Mutating a minibinder against a Bacillota integrase

The target is an integrase from Bacillota, possibly a single domain of it: MTLSELYQEWLNLKVLPSNKSEVTKSKYGMCKNVIIHLFGDRNISEIKSSENQRIMNKYGQKVSRKHLGRLNSNIKASINLAMADKVMIEDFTAYVELFSSKKDRKLKTNNFIRRKII

The starting binder has this sequence: QQEENPEDDKKRAEEIADIEEEFFEILYTLADKISPEQIEKFYDEFQEAFKEEGGEKAVEKIFDELFKLAN

Predicted starting complex, target first:
Amino acid sequence: MTLSELYQEWLNLKVLPSNKSEVTKSKYGMCKNVIIHLFGDRNISEIKSSENQRIMNKYGQKVSRKHLGRLNSNIKASINLAMADKVMIEDFTAYVELFSSKKDRKLKTNNFIRRKII
Amino acid sequence: QQEENPEDDKKRAEEIADIEEEFFEILYTLADKISPEQIEKFYDEFQEAFKEEGGEKAVEKIFDELFKLAN
């Protein structure tokens, strides 16, 4: 099973049936697209700790520590689901260190547009 | 219905701001893959998503399109 398939299963079991708001559920859904972008169709049994560290280091050059931390927490939660089901894998996130070169920013109206495009 | 509860309104505003921040971070990671015109288009579409019925579903559609372009 791919990491993205496992993440979708976690969403279906733990997030979508919960009392979270639809806004919050959408946030968790956006993370699936990020997982596909970073890991593709990689099988959870094939992802090594060092490979995950490399992927997260590269991504951390582009995003805030806050976003990187949320991504890691979501991946770890899905891995925990698989391990609780007795899937014989190592938690490749267990020893990850999160590094980000971007500062956390509170977005205001038009801040993105002014900085990036206009 | 809407009960005009300031605590509920504040919580929803915080949730929307949080997902907007997350969206803009993700959009920035794709700046090398899509044009400035496309970036502005997706930004505008995201801003409108919560004004329309089914706004959360519209966000899902925006992300599917965005990552197809960036793939």
């Amino acid at each position: 099973m791919t990491l993205s398939e496992l993440y979708q299963e976690w969403l279906n079991l733990k997030v979508l049936p919960s009392n979270k708001s639809e806004v919050t559920k959408s946030k968790y859904g956006m993370c699936k697209n990020v997982i596909i972008h970073l890991f593709g169709d990689r099988n959870i049994s094939e992802i090594k700790s060092s490979e995950n560290q490399r992927i997260m280091n590269k991504y951390g050059q582009k995003v805030s520590r806050k976003h990187l931390g949320r991504l890691n927490s979501n991946i770890k939660a899905s891995i925990n689901l698989a391990m609780a089901d007795k899937v014989m894998i190592e938690d490749f996130t267990a020893y990850v260190e999160l590094f980000s070169s971007k500062k956390d920013r509170k977005l205001k109206t038009n801040n993105f547009i002014r900085r990036k495009i206009i | 219905q809407q009960e005009e509860n300031p605590e509920d309104d504040k919580k929803r505003a915080e949730e929307i701001a949080d997902i907007e921040e997350e969206f803009f971070e993700i959009l920035y990671t794709l700046a090398d893959k899509i044009s400035p015109e496309q970036i502005e288009k997706f930004y505008d579409e995201f801003q409108e998503a919560f004004k329309e019925e089914g706004g959360e579903k519209a966000v899902e559609k925006i992300f599917d399109e965005l990552f197809k372009l960036a793939n």

Every structure and every statement about binding here comes from computation, and none from measurement.

The first variant changes F to Y at position 24 and E to D at position 56, and is predicted to bind less strongly than the starting design. Position 24, in helix 1, makes no consistent contact with either side chain. In helix 3, the binder's E56 lies against the target's E22, V23 and S26, while the shorter D56 keeps only E22 and brings its negative charge close to that glutamate. Repulsion and lost packing are plausible causes, though the two mutations are not separated. The starting design remains the incumbent.

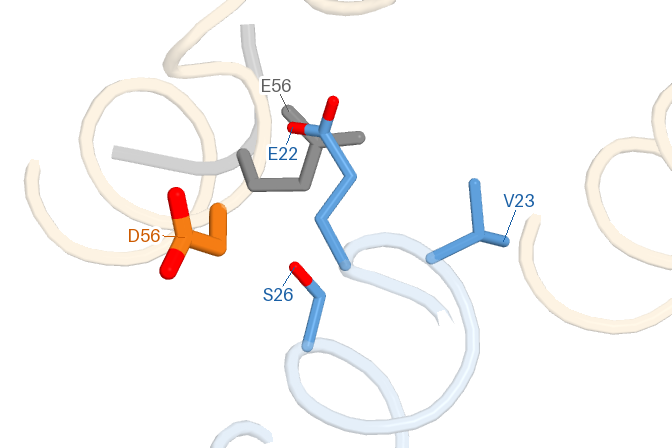
E to D at position 56 beside the target's E22, V23 and S26, with the old side chain in gray, the new one in orange and target residues in blue. Here and below, any dashes link polar atoms that lie close in one sampled model; a bond that most other predictions lack is treated as absent in the text.

Next is E to W at position 25; relative to the incumbent, predicted binding deteriorates sharply. The binder's E25, in helix 1, hydrogen bonds to the side chain and backbone of the target's S64 and rests against H67. The variant cannot be placed on the target with confidence. A bulky indole probably cannot stand in for a carboxylate at this polar site, and the mutation is dropped.

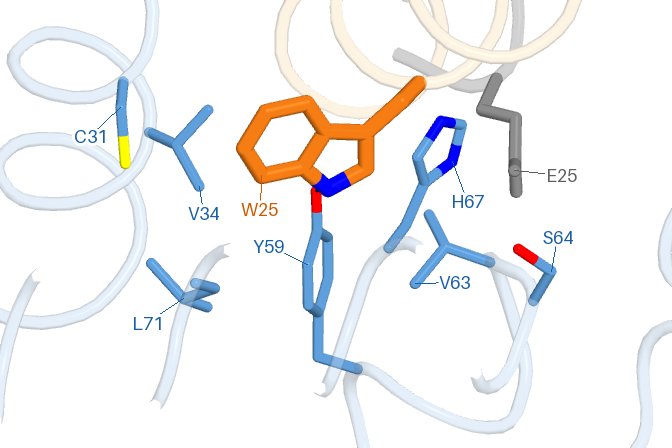
E to W at position 25, with target residues including Y59, V63, S64 and H67.

Changing E to Q at position 15 should make binding much weaker. The binder's E15, in helix 1, hydrogen bonds to the target's S21 and touches V23, and with Q15 no reliable complex emerges. Glutamine is nearly the same size, so the missing charge may be what matters, a carboxylate being the better acceptor for a serine hydroxyl. E15 stays.

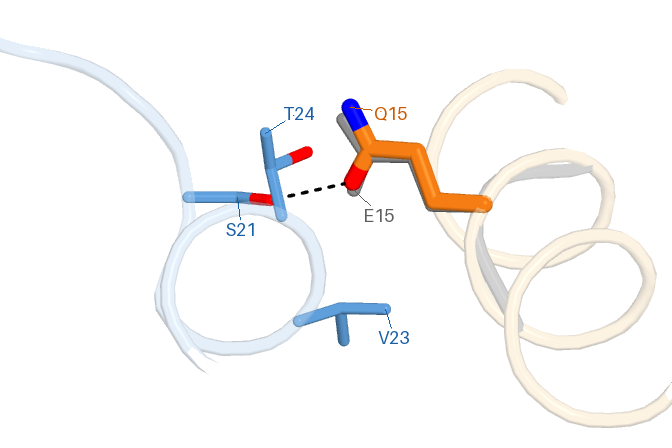
E to Q at position 15, near the target's S21, V23 and T24.

For F to N at position 67, the call is that predicted binding is far down. The ring of the binder's F67, near the end of helix 3, covers the target's N33 and H37. Asparagine is smaller, more polar and less at home in a helix, any of which might explain why the variant finds no convincing placement. The incumbent stands.

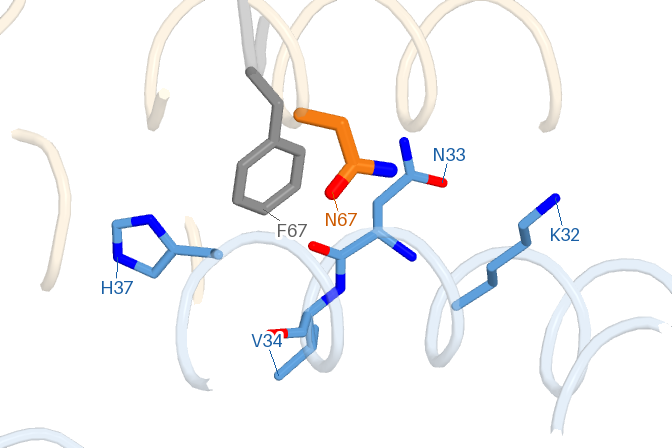
F to N at position 67, with the variant overlaid on the earlier design's pose beside the target's K32, N33, V34 and H37.

With I to Y at position 19, the modelled complex forms more readily. The binder's I19, in helix 1, sits among the target's V23, S26, K27 and M30. Y19 keeps all of these neighbours and adds hydrogen bonds to the side chain and backbone of S26. The likely advantage is that the ring preserves nonpolar packing while the hydroxyl reaches a polar partner. Elsewhere, the binder's V59 loses the target's M30 and its F63 loses N33. This variant becomes the incumbent.

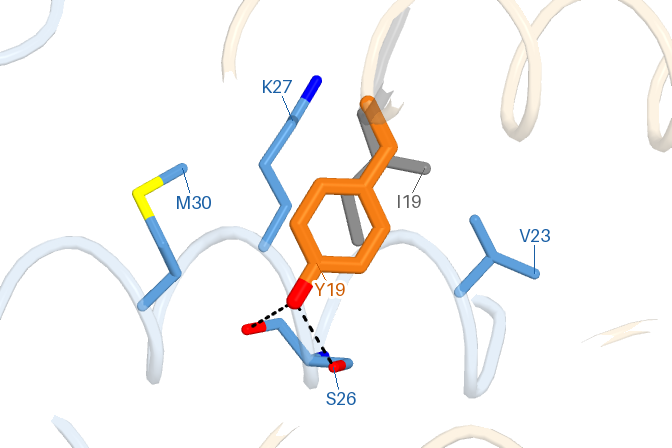
I to Y at position 19, among the target's V23, S26, K27 and M30.

In the variant with I to M at position 16 and F to T at position 24, the binder's predicted hold on the target is much weaker. Both sites are in helix 1, where I16 contacts the target's V23 and F24 only grazes T109. The variant has no dependable docked structure. Methionine may fit the valine less snugly, or losing the ring may unsettle the binder, but the blame cannot be assigned. Neither mutation is kept.

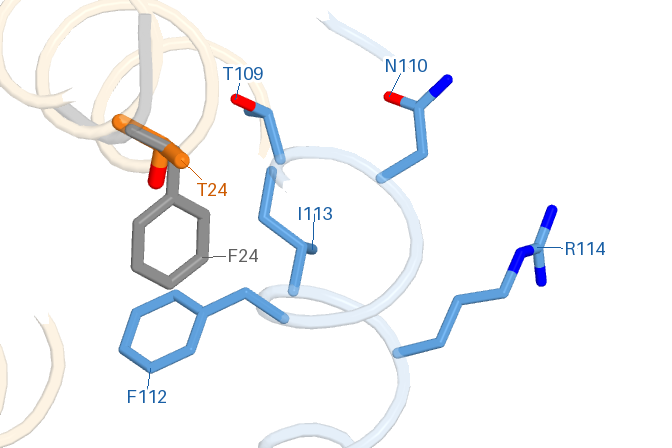
F to T at position 24, with the target's T109, N110, F112, I113 and R114.

The variant with E to D at position 22 is predicted to bind about as strongly as the incumbent. The binder's E22, in helix 1, lies against the target's M30 and R70 and forms a salt bridge with the arginine. D22 keeps the bridge and the M30 contact, and trades packing against R70 for packing and a hydrogen bond with H67. Either acid seems able to serve here, and the incumbent keeps its glutamate.

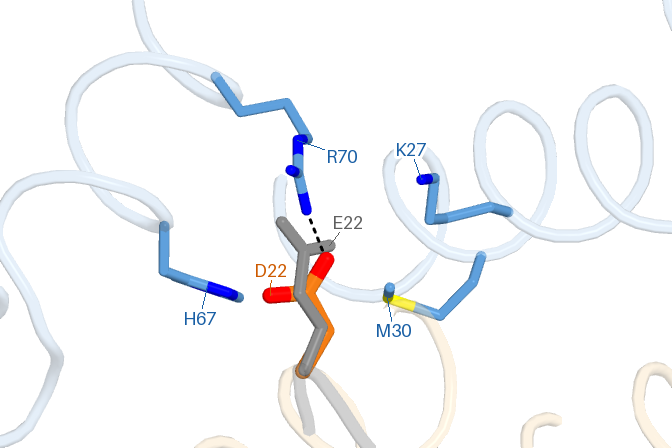
E to D at position 22, with the target's K27, M30, H67 and R70.

Next comes F to H at position 63; computed binding deteriorates greatly. The binder's F63, in helix 3, leans on the target's M30, and the H63 variant yields no trustworthy complex. A polar imidazole is presumably a poor partner for the greasy methionine side chain. The mutation is discarded.

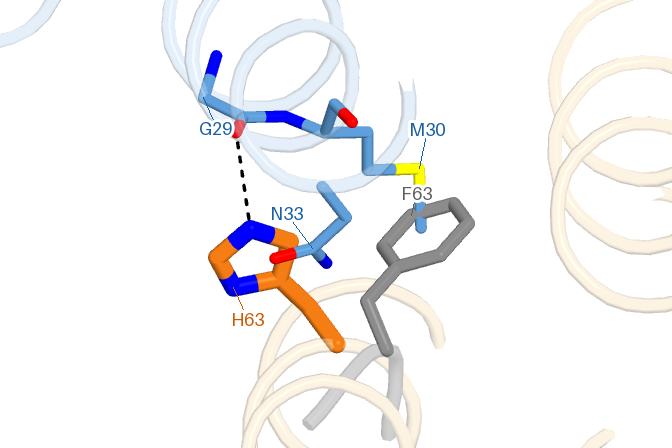
F to H at position 63, next to the target's G29, M30 and N33.

Combining I to L at position 39 with F to N at position 67 should make binding far weaker. In the incumbent, I39 in helix 2 touches the target's I117, and F67 still covers N33 and H37. No binding arrangement is predicted with confidence. Asparagine at 67 has the same effect alone on the starting design, so it is probably sufficient, and little is learned about leucine at 39. Both are dropped.

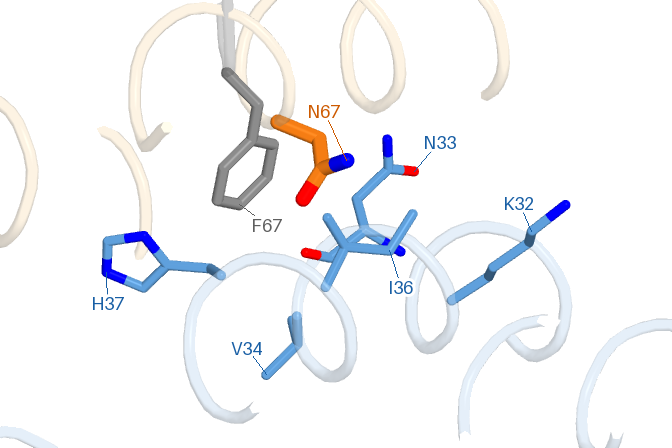
F to N at position 67, with the variant superposed on the earlier design's pose near the target's N33, V34, I36 and H37.

The call on T to V at position 29 is that predicted binding is up. The binder's T29, in helix 1, contacts the target's K62, whereas V29 contacts Y59. Replacing a hydroxyl with a methyl keeps the branched shape and plausibly offers the tyrosine ring a better nonpolar surface. The binder's E25 also gains contact with the target's V63 and H67. The variant takes over as incumbent.

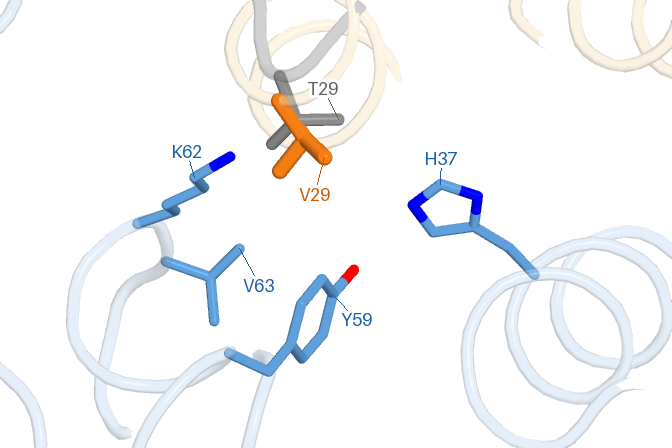
T to V at position 29, with the target's H37, Y59, K62 and V63.

With D to S at position 18, the complex is expected to form far less readily. The binder's D18, in helix 1, makes salt bridges to the target's K27, K66 and R70. A neutral serine cannot balance this cluster of positive charge, which probably explains why the variant's placement becomes uncertain. D18 is retained.

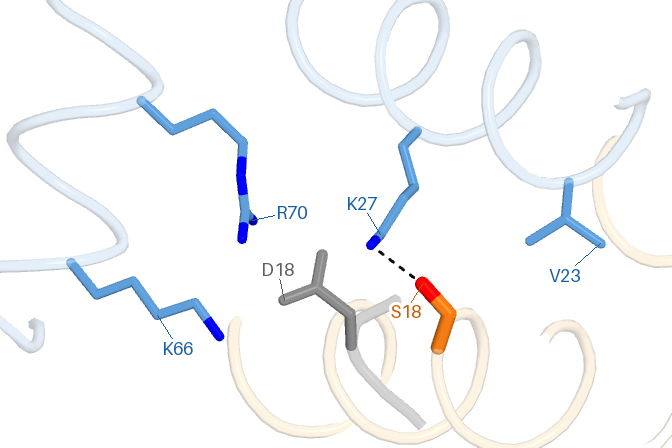
D to S at position 18, facing the target's V23, K27, K66 and R70.

In the variant with F to L at position 23 and F to H at position 67, the modelled hold on the target is far weaker. The binder's F23, in helix 1, has no regular target contact, while F67 now spans the target's N33, V34 and H37. The variant does not dock convincingly. This fits a dislike of polar residues at 67, although leucine at 23 could also disturb the binder's own core. The incumbent is unchanged.

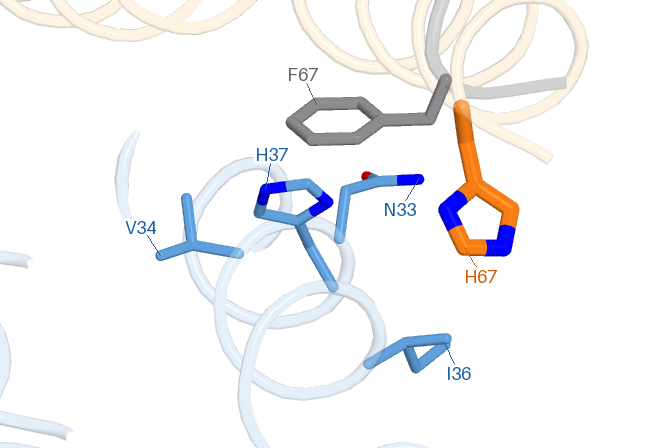
F to H at position 67, with the variant placed on the earlier design's pose by the target's N33, V34, I36 and H37.

The variant with I to L at position 16 is predicted to bind much less strongly than the incumbent. The binder's I16 rests on the target's V23, and L16 gives no credible complex. That modest contact does not explain so large an effect. Isoleucine's branching near the backbone may matter, as methionine also lacks it, though methionine is tried only with another mutation. I16 stays.

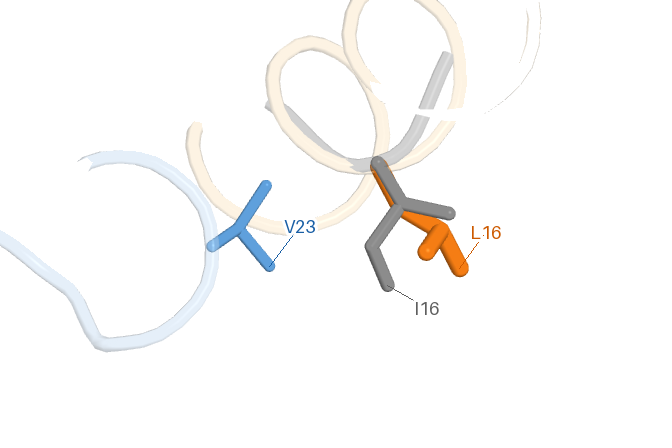
I to L at position 16, beside the target's V23.

Next are G to D at position 54 and L to A at position 69; relative to the incumbent, predicted binding improves. Neither the loop position 54 nor position 69 in helix 3 holds a contact with the target, before or after. Elsewhere, the binder's F24 loses the target's N110 and its F50 loses V23. The contacts do not account for the gain, and neither mutation can be credited alone. Both pass into the new incumbent.

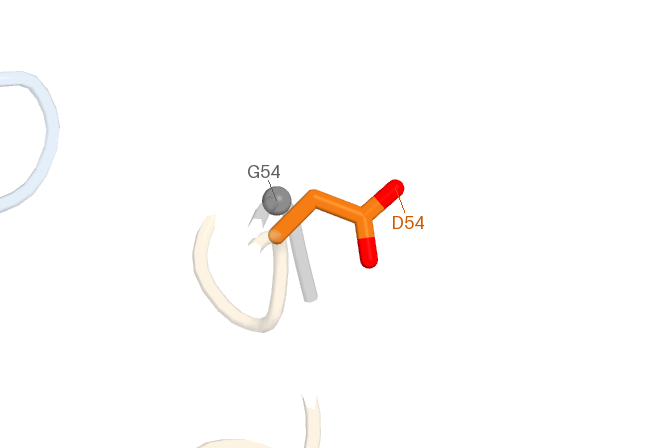
G to D at position 54, with no target residue near enough to be drawn.

Adding N to S at position 5 and I to L at position 34 should make binding about the same. Both positions are in binder loops, and neither the old nor the new side chains engage the target consistently, which fits a neutral result. The mutations are not carried forward.

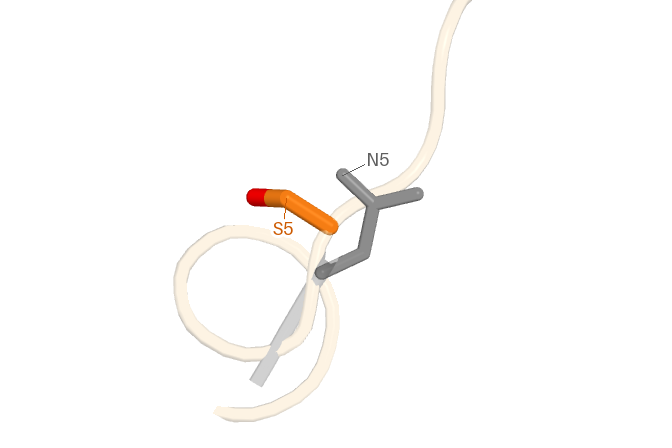
N to S at position 5, with no target residue close enough to show.

For I to V at position 26, E to I at position 56 and F to L at position 63 together, the call is that predicted binding is up. V26 in helix 1 and L63 in helix 3 both keep their predecessors' contact with the target's M30, and I56 keeps the target's E22, V23 and S26. The binder's F23 now reaches M30, its V29 reaches K62 and its L30 reaches H37, while its F67 gives up V34 and H37. Isoleucine removes an acid from beside the target's E22, which would fit the earlier result with aspartate. Smaller nonpolar residues around M30 may also let their neighbours settle closer. No mutation is isolated, and all three are kept.

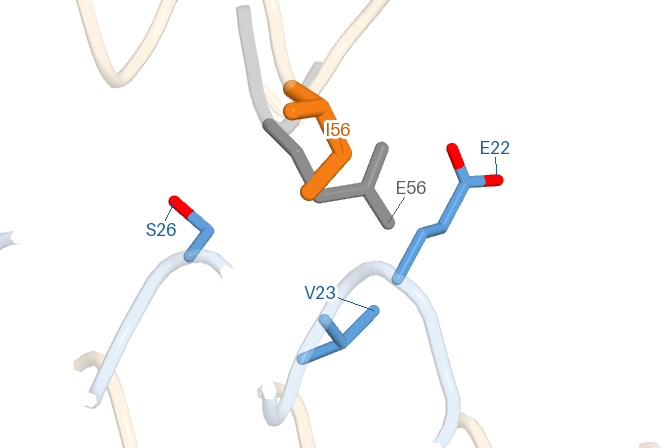
E to I at position 56, against the target's E22, V23 and S26.

This last variant is the best overall, with a confidently modelled interface and predicted binding far better than at the start. It carries Y19, V26, V29, D54, I56, L63 and A69.

Its sequence is: QQEENPEDDKKRAEEIADYEEEFFEVLYVLADKISPEQIEKFYDEFQEAFKEEDGIKAVEKILDELFKAAN

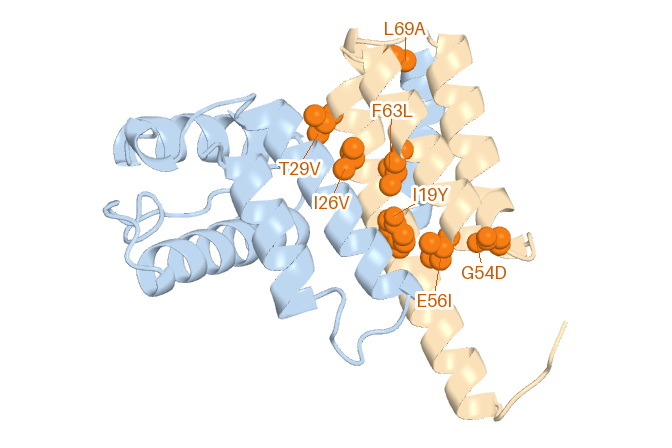
The final complex, with the target in pale blue, the binder in pale orange and side chains that differ from the start as orange spheres.

The predictions favor a binder whose helix 1 presents acids to the target's basic and polar sites. These are D18 for the target's K27, K66 and R70, either E or D at 22 for R70 and H67, E15 for S21, and E25 for S64. They also favor nonpolar cover for the target's V23 and M30, supplied by the binder's I16, Y19, F23, V26, I56 and L63, with the tyrosine adding hydrogen bonds to S26. Valine suits position 29 beside the target's Y59, and phenylalanine is preferred at 67 beside N33. In the final model, the binder's Y28, D32, P36, I39, E40 and Y43 also engage the target's stretch from N110 to I117, though none is tested alone.

The predictions argue against removing the charge at 15 or 18, putting tryptophan at 25, placing polar residues at 63 or 67, and replacing isoleucine at 16 even with leucine. Less certainly, they discourage an acid at 56, next to the target's E22.